Student: The target is a bacterial YdhG-like domain-containing protein: MAKSENKTKPEPVDPAAMIASVEHPQRRADAEVLLPLFTRITGWPAQMWGPAIVGFGRYHYKYDSGREGDFMVTGFSPRKSYTSVYILPGYRDLSEPLSRLGKVKHGKSCLNINKLADIDMDVLEEMVRDGVAYMKANYTTAAR

The starting design is an 80-residue minibinder: DAEERINRIMQRAYDKIKAAEDKSMPEFFLIIAKALFEAEKESDQVIDEASKLSKEELAKLEAEIDKKPKELMMLQAELN

Backbone model:
Amino acid sequence: MAKSENKTKPEPVDPAAMIASVEHPQRRADAEVLLPLFTRITGWPAQMWGPAIVGFGRYHYKYDSGREGDFMVTGFSPRKSYTSVYILPGYRDLSEPLSRLGKVKHGKSCLNINKLADIDMDVLEEMVRDGVAYMKANYTTAAR
Amino acid sequence: DAEERINRIMQRAYDKIKAAEDKSMPEFFLIIAKALFEAEKESDQVIDEASKLSKEELAKLEAEIDKKPKELMMLQAELN
């Protein structure tokens, strides 16, 4: 049987309220910078994905295994000691902009940033814009 | 006792993350974020319940919450 049970979708919780509730001052301050930045870059409203991810846009994924669902095009998540930034898709080679970005830990599609002062915000914006442009060109995307 | 409780909380979060290795990337990211959020919240409750402990004991627990399990979960969250 296909794994169609893997669908995802946004939550009705207000992202600004979630960010305001972040206890760590550095995480809260960084999230307050990222919310308007991502809104400007994408032109899309923020939505919560689960209790902790602030996402922008929506696309439908369908894997060969039959797993399918909706997910955000890009987003971020304030954690206790870092902020995660999600730049999709995971198979793109981001080595060049990562070499200019600054102090981050990264994997496929995810950057973990201790504080925004550690990085070049112009490079981050470039990476988010390029990821969103790629998703728009290769997937059907929507604002919500 | 409080340290042991926090270690169990973090181990459960790690186990959930590990069990999700074969999920789609969107599901994996959602599972990771939820598991870490819940572990952080539960650990804060343990600290709150331990508020009658000495200042030294509280500082040790807070350091433990931030140190090893968090680093491992951060690396694990990026793998898929």

How does it sit on the target?

Tutor: It is a helical design with no reliably predicted placement. All structures and binding outcomes here are computed from modeled interfaces, not measured.

Student: The first round is L30Q, in binder helix 2, where the leucine has no assignable partners. What happens?

Tutor: The swap is predicted to impair binding, so the start remains the incumbent, our best design so far. The variant has no settled placement either, so contacts cannot explain the result.

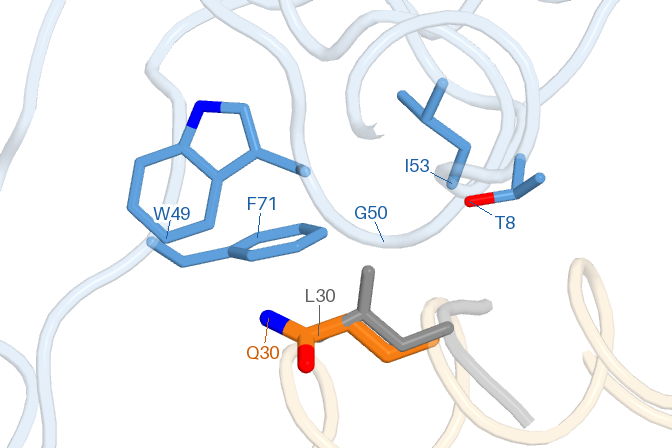
L30Q near target W49, I53 and F71, with the old side chain gray, the new one orange and target residues blue. These views use one predicted model apiece and draw its polar contacts as dashes; the discussion ignores those that don't recur across predictions.

Student: What about neighboring F29I, where the phenylalanine's partners are equally uncertain?

Tutor: Predicted affinity is higher, and this becomes the incumbent. The binder now takes a definite position, with I29 against target F71 and Y86. A smaller hydrophobic side chain may fit this aromatic surface more easily than another ring.

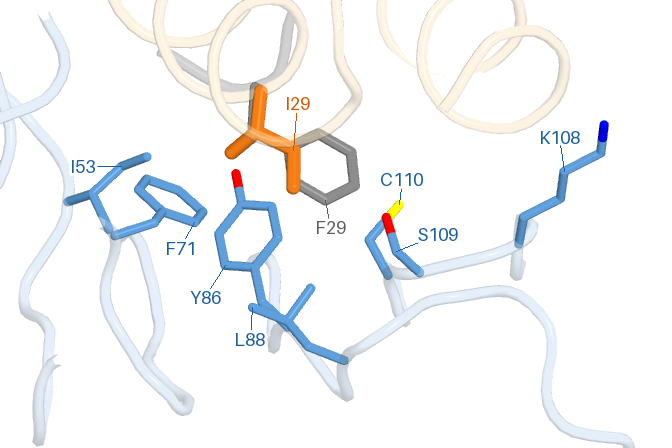
F29I with target F71, Y86 and L88.

Student: In helix 3, A77 only grazes target H106 and G107. How does A77L fare?

Tutor: It is predicted to strengthen binding and is kept. Leucine rests against target K105, H106 and N112, probably filling space that alanine leaves empty. Binder Q76 gains a hydrogen bond to target N112 as binder M73 loses touch with it, and the backbone of binder N80 pairs with that of target K108 and S109.

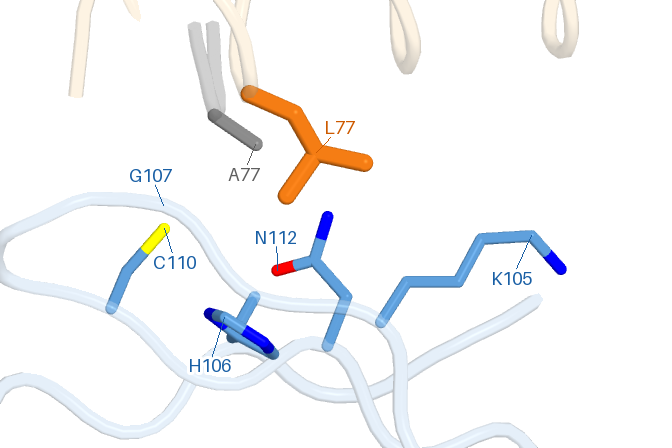
A77L with target K105, H106, G107 and N112.

Student: E40, in helix 2, forms a salt bridge with target R79, lies against target K80 and hydrogen-bonds to its backbone. What does E40Y do?

Tutor: Predicted binding is far weaker, so E40 stays. The variant no longer has a dependable placement. Tyrosine is bulky and neutral, which suggests that the acid anchors the binder at this basic loop.

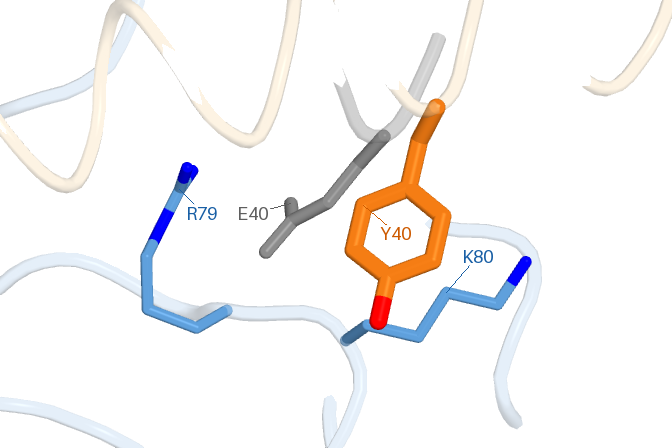
E40Y laid onto the earlier design's pose, beside target R79 and K80.

Student: Q76, in helix 3, hydrogen-bonds to target Y82 and N112. And Q76L?

Tutor: It underperforms in silico and is dropped. Leucine finds no lasting partner, and contacts shift elsewhere, with binder L77 losing target N112. The likely cost is that a hydrocarbon side chain cannot replace the amide's hydrogen bonds.

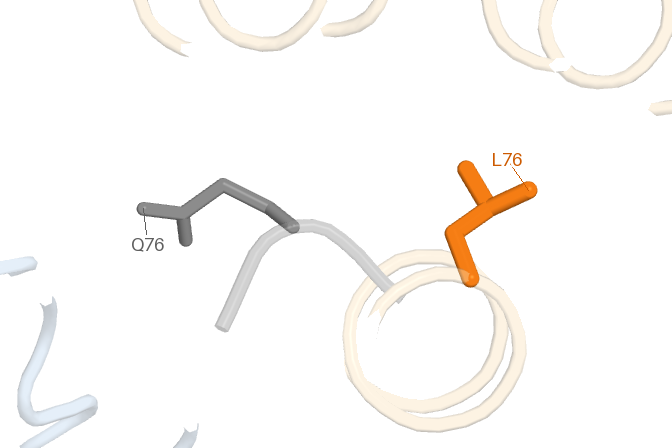
Q76L with the old binder laid onto the new pose and no target residue close enough to draw.

Student: D48, in helix 2, has no consistent contact with the target. Does reversing its charge with D48K matter?

Tutor: Predicted affinity is about the same, and the incumbent stands. Lysine only brushes target E23, apparently too lightly for their opposite charges to count.

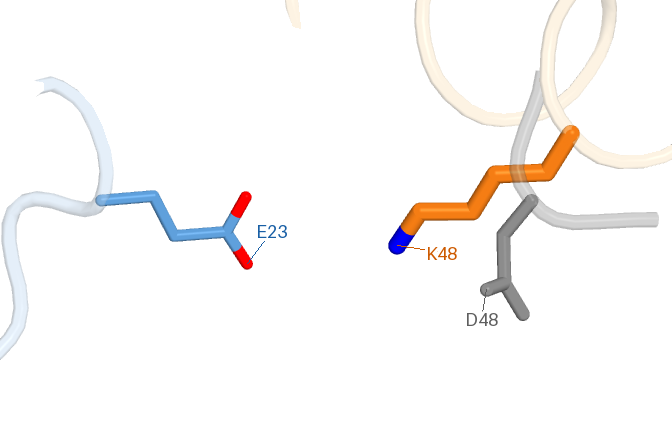
D48K near target E23.

Student: P69, in helix 3, also lacks a regular partner. What comes of P69L?

Tutor: The swap is predicted to improve binding and is carried forward. Leucine meets target K80, while binder D66 and K70 engage target S81 and binder M74 reaches target K105. Binder Q76 loses its bond to target N112, and binder N80 its backbone pairing. Removing a proline may regularize the helix, though that effect cannot be separated from the new packing.

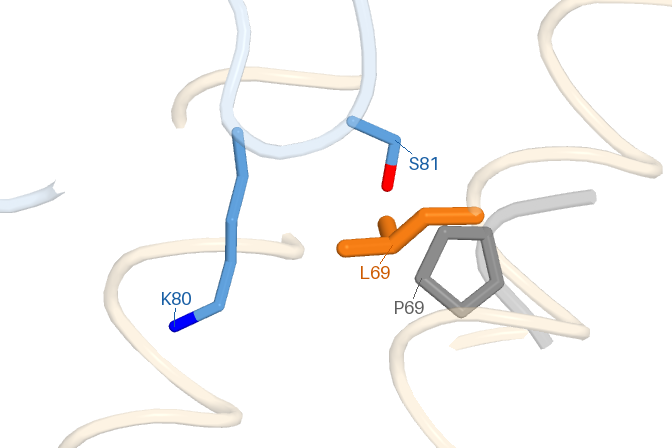
P69L with target K80 and S81.

Student: F37, in helix 2, lies against target P51, A52 and R79. How does F37E compare?

Tutor: Predicted affinity is lower, so F37 remains. Glutamate keeps only target P51 and makes no salt bridge with target R79. This spot seems to suit a broad nonpolar face more than a charge.

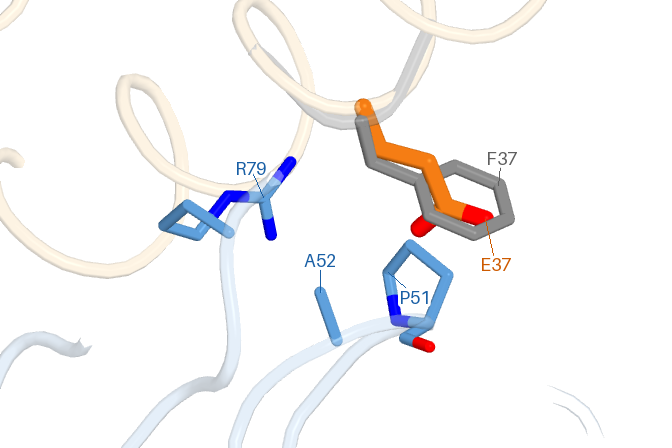
F37E with target P51, A52 and R79.

Student: M74, in helix 3, leans on target K105. What about M74E?

Tutor: It outperforms the incumbent in silico and replaces it. Glutamate keeps that contact, adds a salt bridge to the same lysine and hydrogen-bonds to target Y82. Binder N80 also regains backbone pairing with target K108. These bonds may help, or the position may simply suit a charged side chain better than a greasy one.

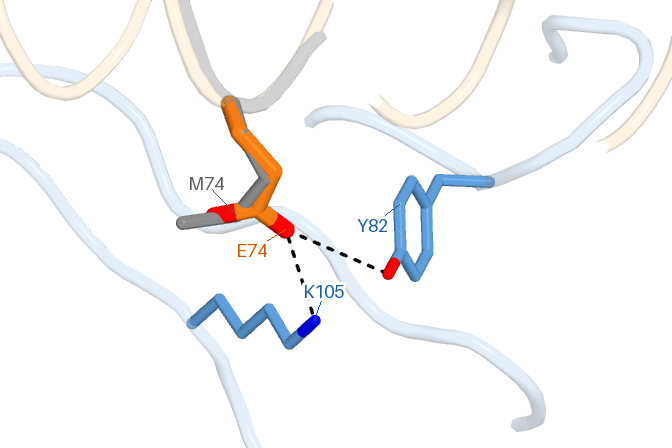
M74E with target Y82 and K105.

Student: P26, near the start of helix 2, nestles among target Y61, Y63 and F71. What follows from P26L?

Tutor: It is predicted to weaken binding greatly and is discarded. Leucine touches target Y61, F71 and L88 but misses Y63, and binder M25 loses target L88 and P89. Proline is well tolerated in a helix's first turn, and its compact ring probably matches this aromatic cluster.

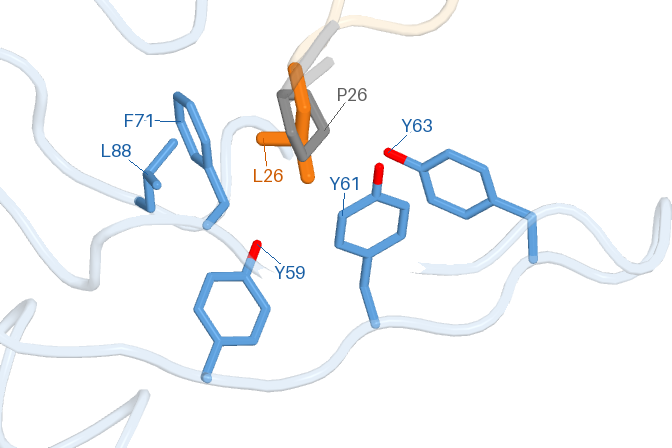
P26L with target Y61, Y63, F71 and L88.

Student: Back at F37, which covers target P51, A52 and R79, what does F37D give?

Tutor: Weaker predicted binding, so phenylalanine stays. Like glutamate, aspartate retains only target P51, which again points to lost nonpolar packing.

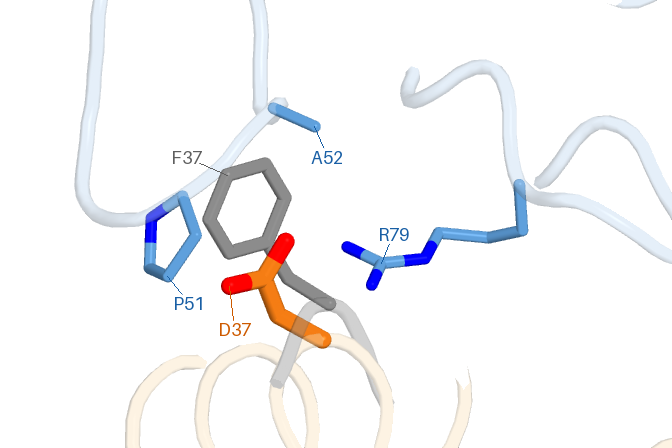
F37D with target P51, A52 and R79.

Student: Q11, in helix 1, makes no sustained contact with the target. And Q11R?

Tutor: Predicted binding is essentially unchanged, and the swap is not kept. Arginine finds no partner either, so the position probably lies outside the interface, despite some contact shifts at binder E40 and N80.

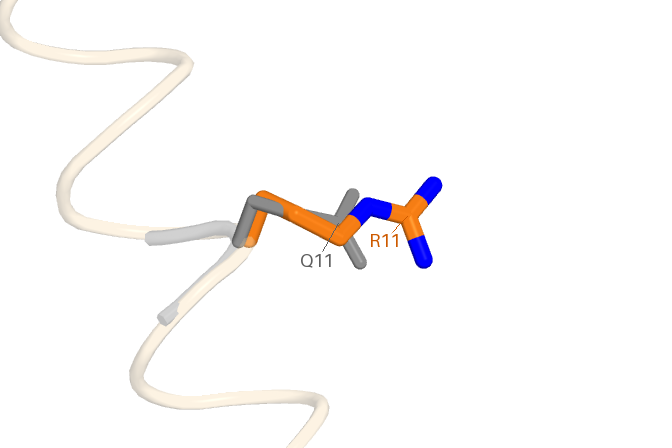
Q11R, with no target residue near enough to draw.

Student: K70, in helix 3, rests on target S81 and Y82. How does K70R do?

Tutor: It ties with the incumbent in silico, so K70 stays. Arginine keeps the packing and hydrogen-bonds to target Y82, N114 and the S81 backbone. It also approaches target R27, where repulsion may cancel those gains.

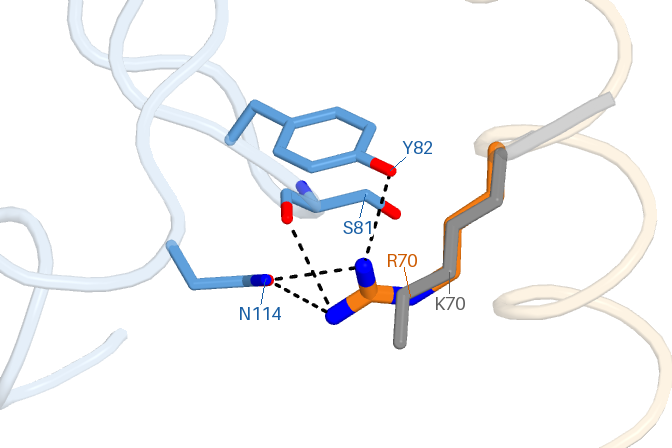
K70R with target S81, Y82 and N114.

Student: P26Y puts an aromatic ring where proline meets target Y61, Y63 and F71. What is the result?

Tutor: Predicted affinity is much lower, and proline is retained. Tyrosine keeps those partners, adds target Y59 and L88, and hydrogen-bonds to that Y59, while binder L77 loses target G107. The contacts do not explain so large a drop. As with leucine, proline's shape or rigidity may be what is missing.

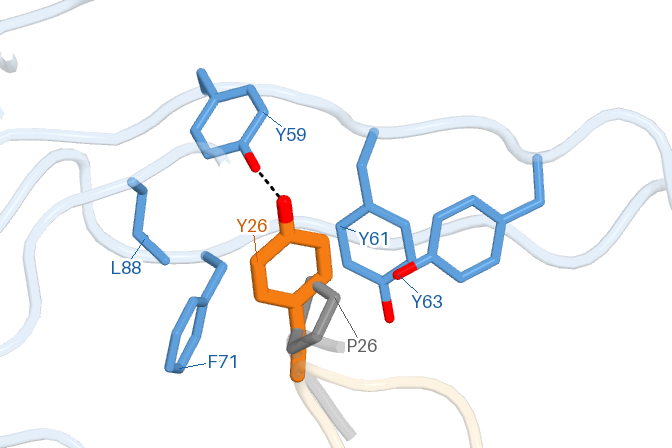
P26Y with target Y59, Y61, Y63, F71 and L88.

Student: N80, at the binder's tail, hydrogen-bonds to target K108 and S109. What does N80Q change?

Tutor: Predicted affinity holds about level, so N80 stays. Glutamine lies along target G107 and K108 and extends the hydrogen bonding to the target C110 backbone. Binder M25 loses target L88 and P89, however, possibly offsetting that.

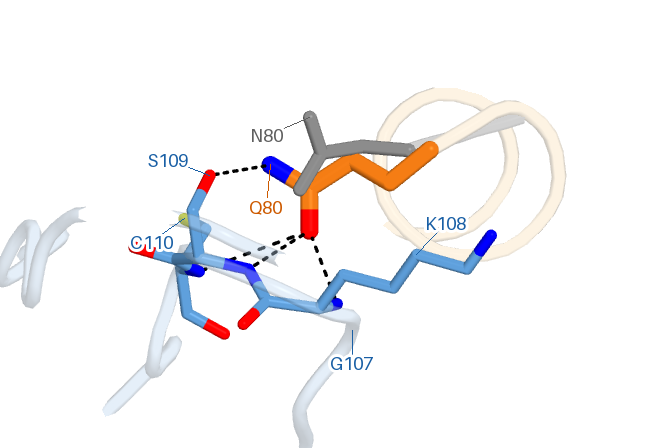
N80Q with target G107, K108, S109 and C110.

Student: L77 now sits against target K105, H106, G107, C110 and N112. What happens with L77Q?

Tutor: It is predicted to impair binding and is set aside. Glutamine keeps target K105 and H106 and hydrogen-bonds to N112, but loses G107 and C110. The polar bond apparently does not repay the lost packing.

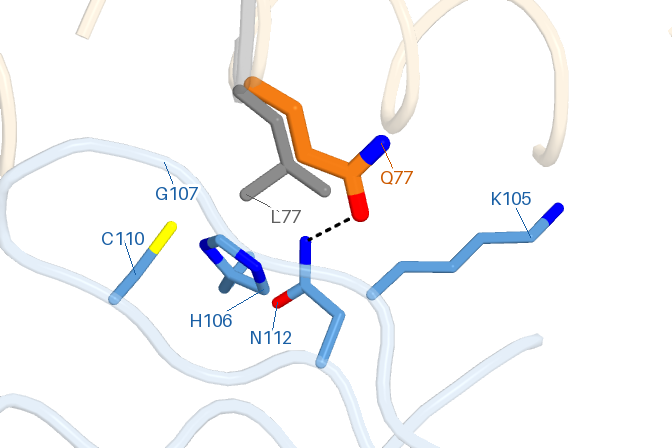
L77Q with target K105, H106, G107, C110 and N112.

Student: E74 has its salt bridge to target K105 and hydrogen bond to target Y82. How does E74R fare?

Tutor: Predicted binding is about as strong, and the incumbent keeps E74. Arginine holds no stable target contact, so glutamate's bonds look dispensable. The earlier gain may owe more to replacing methionine with a charged, water-friendly residue, though the contacts do not settle this.

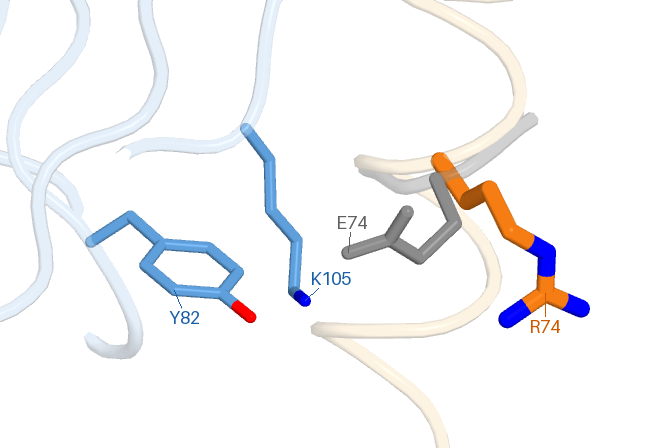
E74R with target Y82 and K105.

Student: And L77M, where leucine touches target K105, H106, G107, C110 and N112?

Tutor: It underperforms in silico, so leucine remains. Methionine reaches target K105, H106 and N112 but, like glutamine, misses G107 and C110. Leucine's branched shape seems to matter as well as its hydrophobicity.

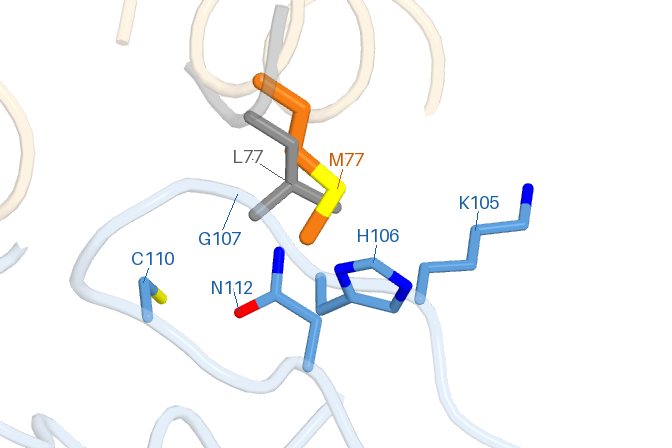
L77M with target K105, H106, G107, C110 and N112.

Student: M73, in helix 3, lies against target R79 and Y82. What does the M73H round show?

Tutor: No real change in predicted affinity, so M73 stays. Histidine keeps both partners and hydrogen-bonds to target N112, while binder Q76 bonds to target S84 and Y86. Contacts lost by binder M25 and D66 may balance these additions.

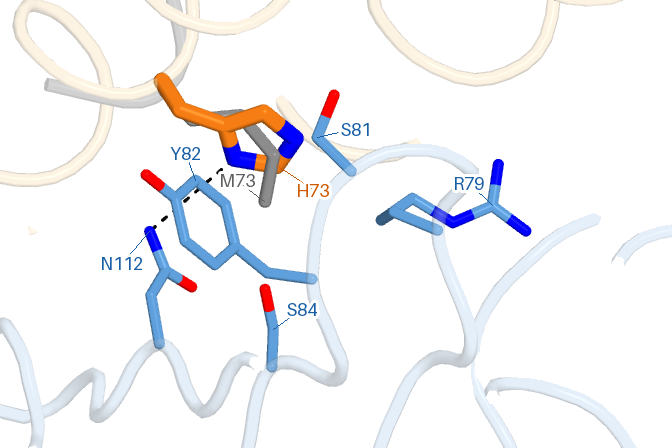
M73H with target R79, Y82, S84 and N112.

Student: Which design ranks highest overall?

Tutor: The one carrying F29I+P69L+M74E+A77L, with a confidently modeled interface and far stronger predicted binding than the start: DAEERINRIMQRAYDKIKAAEDKSMPEFILIIAKALFEAEKESDQVIDEASKLSKEELAKLEAEIDKKLKELMELQLELN

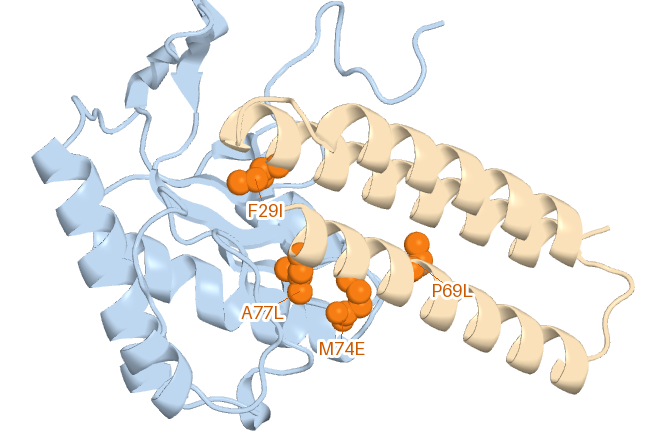
The final complex, with the target pale blue, the binder pale orange and side chains that differ from the start as orange spheres.

Student: So what does this target want from a binder?

Tutor: The predictions favor closely fitting nonpolar side chains along helix 2. Binder P26 meets target Y61, Y63 and F71, binder I29 meets target F71 and Y86, binder L30 meets target W49 and F71, and binder F37 covers target P51 and A52. Beyond them, an acid at binder position 40 faces target R79 and K80.

On helix 3, they favor leucine at 69 beside target K80, leucine at 77 against target K105, H106, G107, C110 and N112, glutamine over leucine at 76, and a charged residue of either sign at 74. The swaps tried at binder positions 11, 48, 70, 73 and 80 make little predicted difference, even when they add hydrogen bonds.

They disfavor larger residues at 26, phenylalanine at 29, glutamine at 30, acids at 37, tyrosine at 40, proline at 69, and alanine, glutamine or methionine at 77.